# Fitting a helical minibinder to an SMI1/KNR4 family protein

A phenylalanine sits on a target helix next to a glutamate, a small sample of a site that mixes hydrophobic and acidic surfaces. The target is an SMI1/KNR4 family protein from Cyanophyceae, and its partner is an 89-residue minibinder. Every structure and effect described here comes from computational prediction, not measurement.

Target sequence: MESINEQITRISEKLGRVATCTPSNVFGVEGHRFLLHQPLEVPDVERFEAKYQVKLPVGYRAFITQVANGGAGPAYGMFSLECALRCRLTESPIDVVPDDILKFPFQHTSADNPARDDEVIAMFEQADPGEITLDELDKYQLYLLYLSAGTLALCHEGCGYLHRLVVSGPTRGQMWLDGEVSEQGYYPLGVSFLEWYEKWLDDVIAGGRGTWWFNA

Starting binder: GLTKEQKEVKLELEQIKNKIMRVLMRLIRRAARKGKDLREVAKKFLKNMQRQVREKFAKPEFKKLVDEMLKKLKKDMDDFVEYILKLLQ

In silico complex, binder last:
Amino acid sequence: MESINEQITRISEKLGRVATCTPSNVFGVEGHRFLLHQPLEVPDVERFEAKYQVKLPVGYRAFITQVANGGAGPAYGMFSLECALRCRLTESPIDVVPDDILKFPFQHTSADNPARDDEVIAMFEQADPGEITLDELDKYQLYLLYLSAGTLALCHEGCGYLHRLVVSGPTRGQMWLDGEVSEQGYYPLGVSFLEWYEKWLDDVIAGGRGTWWFNA
Amino acid sequence: GLTKEQKEVKLELEQIKNKIMRVLMRLIRRAARKGKDLREVAKKFLKNMQRQVREKFAKPEFKKLVDEMLKKLKKDMDDFVEYILKLLQ
């Protein structure tokens, strides 16, 4: 059985090897160029956890304090912790994040479209594109924020698709693919954060494009 | 440079653009599934959003910021519509 420290050490060594090759055939590499942004200090993570009333999954917490807070990673690269909170619906940050968004549990336990607010959905299914209002866009954003509660958006793969780490709820510690932009719902990737990261890294080292989840 | 109020409006416009694009992506994918004219759906939605954004930010000192955001929005919308049209071939 391998410890978190052993996994982190191995990932750091693999990242060092990839950095010397600078492979250009990796999906999304233009978003990070294998750069590793400065790790967070443990007290900064503790303040974040206290503010949002959450305990970050141990593998992710170890990675962002020992390896990098953003940069090299799957798809277009890892968001920093701050951006994972604020860029949570797309790669563009939102200024106002509800205080309870991380502690409110993510309810999914299998691939499905969760119980949805049928009124909000019907509004957009019946809407004339010429009559949708700015207020209706705000309602829709709030719905999407709470549909994704209990997660951090760790990276994006373009066109609104996100990879999420569950930080609260029954599947805490697991990675999920967010396909809500296409109304396809949420899909479990079946891996922890460190497994998710290392599967990407191993694919890249083997000369692949770093897209192992495309066939998952 | 920009005044404090103009900087705040610029941030707000970027958030509105992202909300608009999020809804557009869904409208276009639904239109594709129903066999509707994607360019017509996008054009109608964009015209509606342009009108509402200009009404919300009507002060003359915001006009340049609004025009810049709406230009980026049109480009992003056109790019997404063309992306979906290529997938349908």

Each mutant is built on the working design, the best so far. In the text, residues numbered 89 or higher belong to the target, and the rest to the binder.

## Helices 1 and 2 across the site

Problem 1. Is this binder improved by p.Val23Ala/p.Val41Ile?

Solution. It appears not; predicted binding hardly changes, and the starting design stays. On helix 1, Val23 rests against target Phe124, Leu137 and Tyr140, whereas alanine keeps only Phe124, suggesting that the extra bulk is dispensable. On helix 2, either residue at 41 merely grazes Pro129.

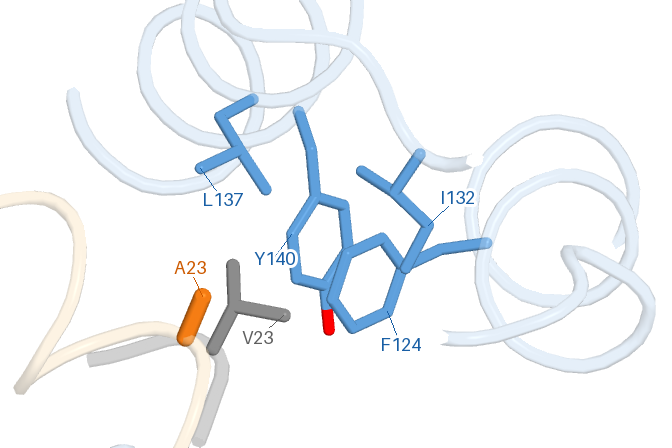
The p.Val23Ala swap, old side chain gray and new orange, with target Phe124, Leu137 and Tyr140 in blue. Dashes in these pictures mark polar contacts in a single prediction; the text goes by what most predictions agree on, which may be fewer bonds.

Problem 2. Does p.Gln15Phe/p.Lys19Phe reduce the binder's affinity for the target?

Solution. Yes, predicted affinity falls, and the mutant is dropped. Both helix 1 rings find packing partners, including target Gln141, but Gln15's hydrogen bond to Asp95 and Lys19's salt bridge to Asp138 disappear. Bulky hydrophobic groups may suit this partly polar surface poorly.

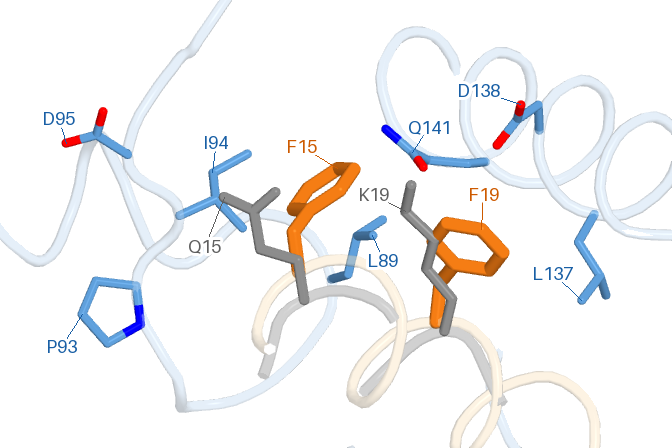
The p.Gln15Phe/p.Lys19Phe swaps with target Ile94, Asp95, Asp138 and Gln141.

Problem 3. Explain whether p.Arg30His/p.Lys44Arg gains or loses affinity compared with the working design.

Solution. Neither; predicted affinity is roughly conserved, and the working design stands. His30 gives up arginine's salt bridge to target Glu183 and hydrogen bond to the Phe124 backbone, so these seem expendable. Arg44 preserves helix 2's charge pairing with Asp128.

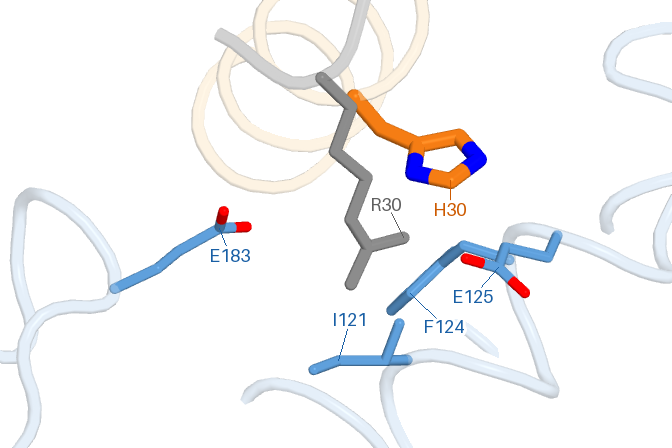
The p.Arg30His swap with target Phe124, Glu125 and Glu183.

Problem 4. Is the binder improved by p.Asn18Ser/p.Lys19Asn/p.Gln52Tyr?

Solution. It appears not; predicted binding worsens sharply, and the swaps are discarded. No reliable complex emerges, so only the old contacts offer clues. Asn18 has no stable partner and Lys19 pairs with target Asp138, while Gln52 on helix 2 hydrogen-bonds to the Ile132 and Leu134 backbone. Tyrosine probably cannot mimic that amide, though its effect is not isolated.

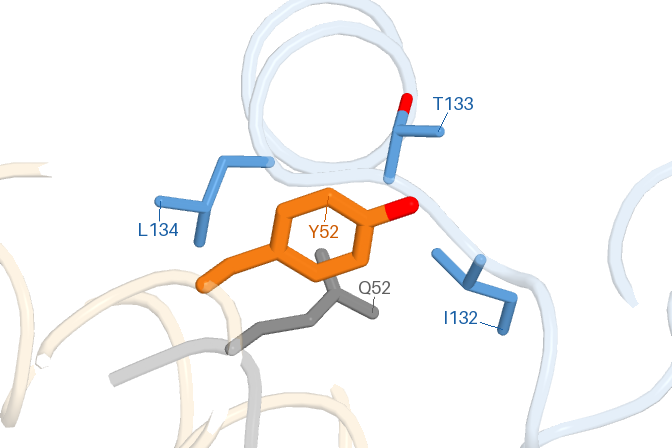
The p.Gln52Tyr swap with target Ile132, Thr133 and Leu134.

Problem 5. Does p.Gln52Lys/p.Lys56Glu reduce affinity?

Solution. Yes, computed affinity drops, and neither swap is kept. Lys52 still lies against target Thr133 and Leu134, and Glu56 settles on Leu134, but the backbone hydrogen bonds vanish. Glutamine both donates and accepts such bonds, whereas lysine only donates, which may explain the loss.

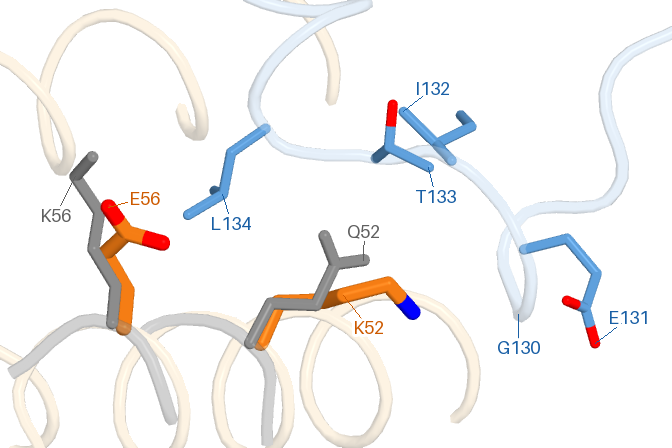
The p.Gln52Lys/p.Lys56Glu swaps with target Ile132, Thr133 and Leu134.

Problem 6. Explain whether p.Arg33Gln/p.Arg51Ala/p.Lys56Ser gains or loses affinity.

Solution. Neither; modelled affinity holds about level, so the working design stays. Position 33 loses its salt bridge to target Glu183, perhaps offset by a new one between Arg30 and Glu125. Arg51 and Lys56 only brush the target, so shortening them removes little.

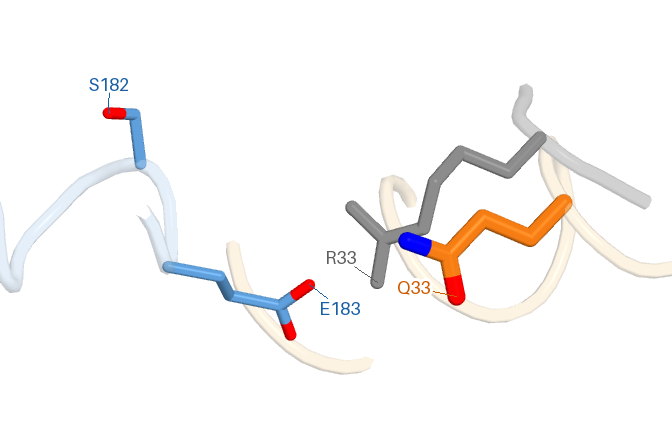
The p.Arg33Gln swap with target Ser182 and Glu183.

Problem 7. Is the binder improved by p.Asn18Tyr/p.Ile20Tyr?

Solution. It appears not; predicted binding weakens, and the mutant is set aside. At two scarcely engaged helix 1 positions, Tyr18 gains a hydrogen bond to target Thr90 and Tyr20 meets Leu134 and Leu137. However, Arg22 loses its bond to Gln141, and Arg26 and Leu27 lose packing against Val181 and Ile132 respectively. The rings may disturb their neighbours' fit.

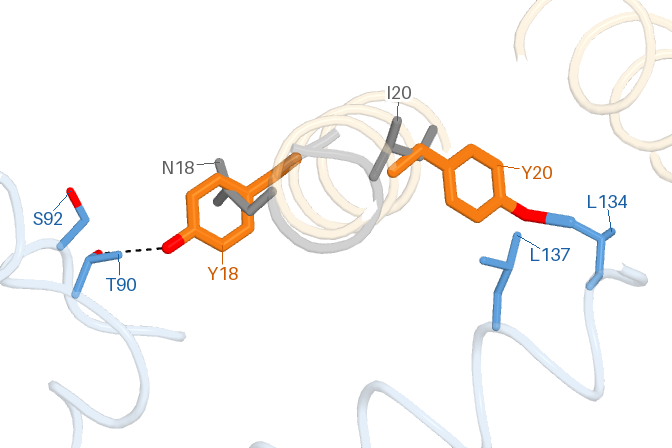
The p.Asn18Tyr/p.Ile20Tyr swaps with target Thr90, Leu134 and Leu137.

## Around the target's Cys159 and Val181 loops

Problem 8. Does p.Lys19Gly/p.Val23Ala/p.Arg29Tyr reduce affinity?

Solution. No, it raises predicted affinity, and this mutant becomes the working design. On helix 1, Arg29 hydrogen-bonds to the target Val181 backbone; tyrosine instead bonds to the Cys159 backbone and lies against Val181 and Ser182. Gly19 forfeits the Asp138 salt bridge, and Ala23 packs only against Phe124. A ring spanning two loops is a plausible source of the gain, but the three swaps are not separated.

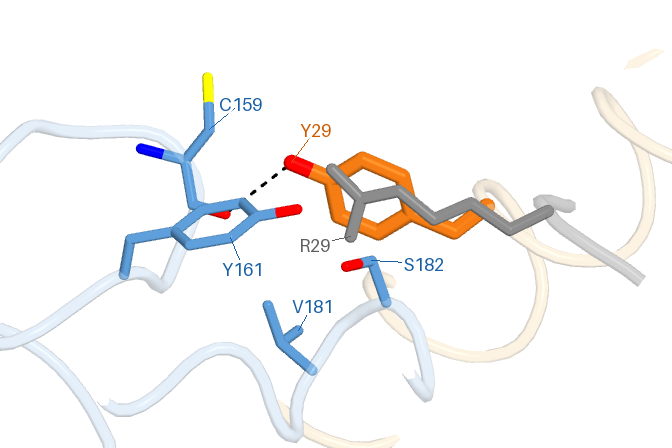
The p.Arg29Tyr swap with target Cys159, Val181 and Ser182.

Problem 9. Explain whether p.Arg22Lys/p.Tyr29Glu gains or loses affinity.

Solution. It loses a great deal of predicted affinity and is dropped. Lys22 keeps target Leu89 and reaches Leu144, but lacks arginine's Thr90 contact and Gln141 hydrogen bond. Glu29 retains none of tyrosine's contacts, and its charge may be unwelcome near the acidic loop carrying Glu183.

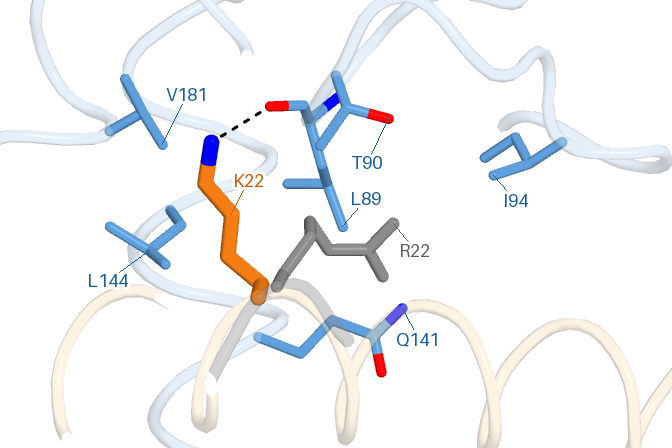
The p.Arg22Lys swap with target Leu89, Thr90, Gln141 and Leu144.

Problem 10. Is the binder improved by p.Leu27Val/p.Tyr29Met/p.Lys56Trp?

Solution. It appears not; modelled binding is far weaker, and nothing carries forward. The mutant cannot be placed with confidence, so explanations are tentative. Valine may fall short of Leu27's partners, target Phe124 and Ile132, and methionine lacks the hydroxyl that reaches Cys159. Trp56 adds bulk where lysine only skims Leu134.

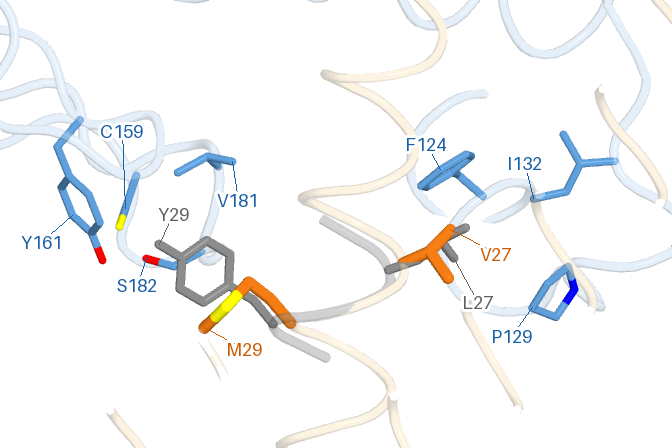
The p.Leu27Val/p.Tyr29Met swaps, laid onto the earlier design's pose, with target Phe124, Ile132, Cys159 and Val181.

Problem 11. Does p.Tyr29Arg/p.Phe45Asn reduce affinity?

Solution. Yes, predicted affinity falls steeply, with no dependable binding arrangement, and the working design stays. Arg29 gives up the tyrosine ring, but the starting binder accommodates arginine there. Suspicion therefore also falls on helix 2, where a small polar asparagine replaces the ring resting on target Pro129.

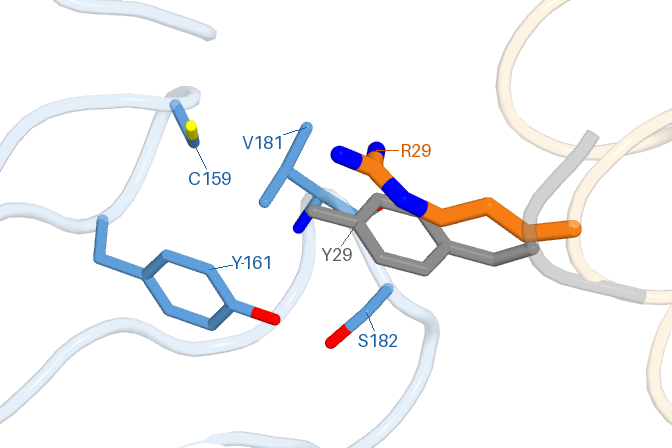
The p.Tyr29Arg swap with target Cys159, Val181 and Ser182.

## From target Pro129 to Glu183

Problem 12. Explain whether p.Arg33Lys/p.Phe45Trp/p.Phe80Val gains or loses affinity.

Solution. It loses computed affinity and is not kept. Trp45 extends packing from target Pro129 to Ile132 and Leu137. Lys33, however, keeps the Ser182 backbone bond without the Glu183 salt bridge, and Val80 on helix 3 no longer reaches Cys159. These losses may outweigh the added packing.

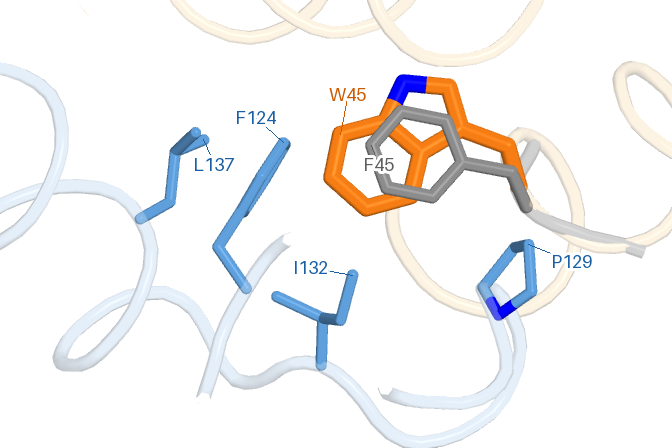
The p.Phe45Trp swap with target Pro129, Ile132 and Leu137.

Problem 13. Is the binder improved by p.Arg33Trp/p.Phe80Glu?

Solution. It appears not; predicted binding worsens, and both swaps are dropped. Trp33 trades bonds with target Ser182 and Glu183 for a glancing touch on Gln184, and Glu80 leaves Cys159. Both mutants lacking Phe80 fare worse, hinting that its ring matters, although both also alter Arg33.

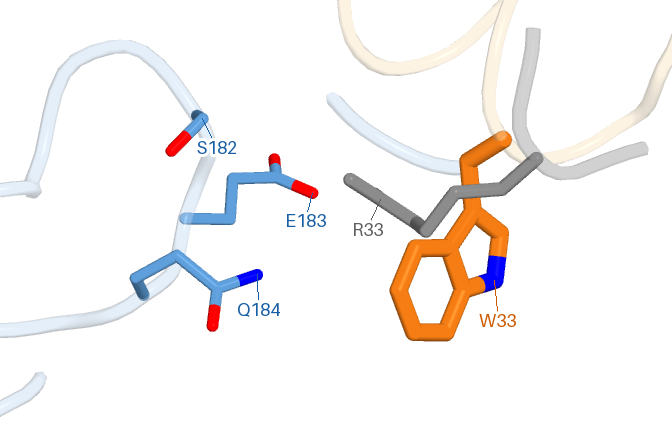
The p.Arg33Trp swap with target Ser182, Glu183 and Gln184.

Problem 14. Does p.Arg30Leu/p.Val53Phe reduce affinity?

Solution. No, modelled affinity rises, making this the working design. Leu30 sheds arginine's polar bonds but stays against target Glu125, while Phe53 on helix 2 packs against Leu134, which valine hardly reaches. Elsewhere, Gln15 gains contacts with Ile94 and the Val96 backbone, and Asn18 bonds to Thr90. Better hydrophobic packing may be responsible, with neither swap credited alone.

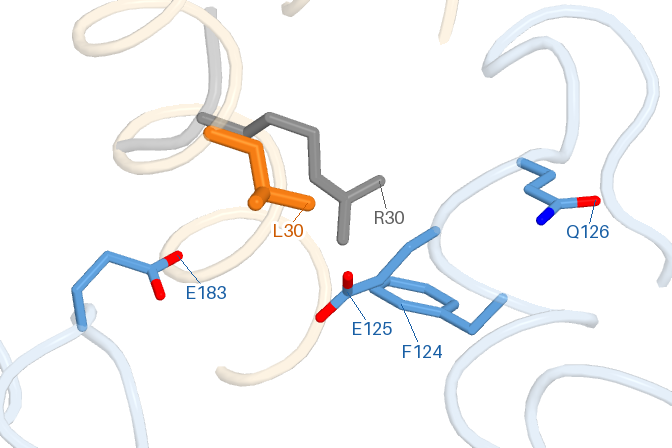
The p.Arg30Leu swap with target Phe124, Glu125 and Glu183.

## The middle of helix 1

Problem 15. Explain whether p.Leu11Glu/p.Arg22Glu/p.Phe45Glu gains or loses affinity.

Solution. It loses heavily in predicted affinity, yields no trustworthy complex and is discarded. In the working design, Leu11 touches target Asp95, Arg22 lies across Leu89, Leu144 and Val181, and Phe45 meets Leu137. Glutamates would plausibly bring repulsion at the aspartate and bury charge against the hydrophobic residues.

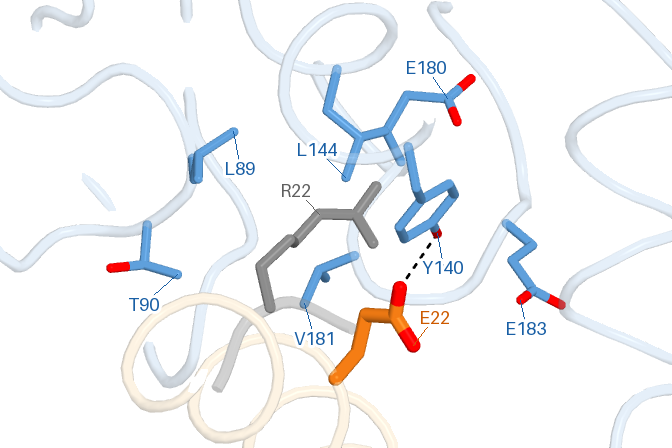
The p.Arg22Glu swap with target Leu89, Leu144, Glu180 and Val181.

Problem 16. Is the binder improved by p.Met25Asn/p.Arg26Phe?

Solution. It appears not; expected binding is much weaker, and the working design stands. Asn25 loses methionine's contact with target Val181. Phe26 finds packing around Tyr140 and Leu144 as the binder shifts, but cannot reproduce arginine's salt bridges to Glu125 and Glu183 or its backbone bonds to Val181 and Ser182. That network probably helps position the helix.

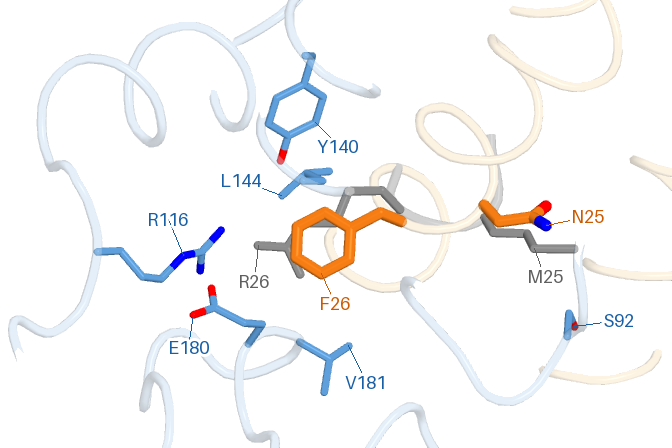
The p.Met25Asn/p.Arg26Phe swaps, with the old binder laid onto the new pose, beside target Tyr140, Leu144, Glu180 and Val181.

Problem 17. Does p.Arg22Gln/p.Ala23Gly reduce affinity?

Solution. Yes, it greatly reduces predicted affinity and is dropped. Gln22 keeps target Leu89 and Leu144 but loses Val181, while Gly23 lacks the methyl group that meets Phe124 and Tyr140. Asn18 also loses its bonds to Thr90 and Ser92. Glycine's flexibility may additionally loosen the helix.

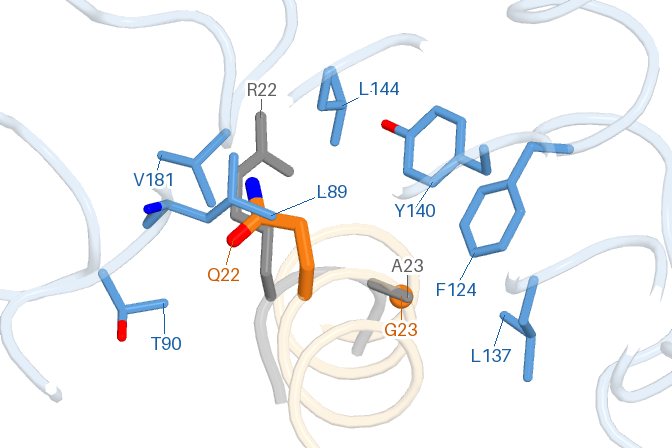
The p.Arg22Gln/p.Ala23Gly swaps with target Leu89, Phe124, Tyr140 and Val181.

## The whole interface

The best design is mutant 14, which carries p.Lys19Gly/p.Val23Ala/p.Arg29Tyr/p.Arg30Leu/p.Val53Phe and is predicted to bind far better than the start.

Final binder: GLTKEQKEVKLELEQIKNGIMRALMRLIYLAARKGKDLREVAKKFLKNMQRQFREKFAKPEFKKLVDEMLKKLKKDMDDFVEYILKLLQ

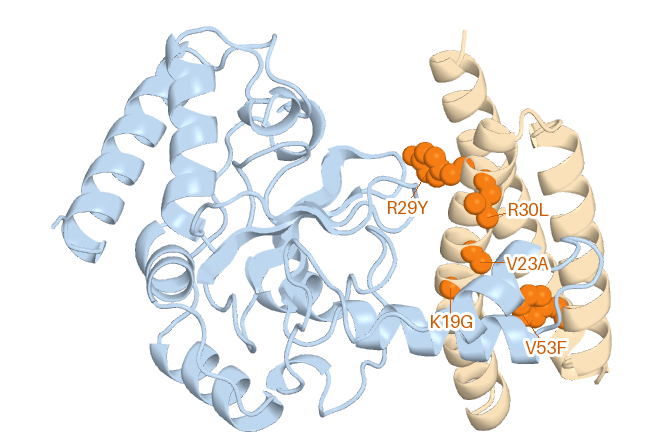
The final complex, target pale blue and binder pale orange, with side chains that differ from the start as orange spheres.

On helix 1, the predictions favor arginine at 22 across target Leu89, Leu144 and Val181, arginine at 26 between Glu125 and Glu183, and tyrosine at 29 spanning the Cys159 and Val181 loops. Nonpolar Ala23 and Leu27 cover Phe124, and Met25 meets Val181. On helix 2, they favor a glutamine at 52 for the target backbone, with phenylalanines at 45 and 53 against Leu137 and Leu134. On helix 3, they favor keeping Phe80 beside Cys159.

Because the swaps come in groups, these preferences remain inferences. Salt bridges from positions 19 and 30 appear dispensable, and added contacts alone do not ensure a gain. The predictions argue against acidic or small polar residues at the packing positions, large rings at 15 and 18 to 20, glycine at 23, and replacing Arg22, Arg26, Tyr29 or Gln52.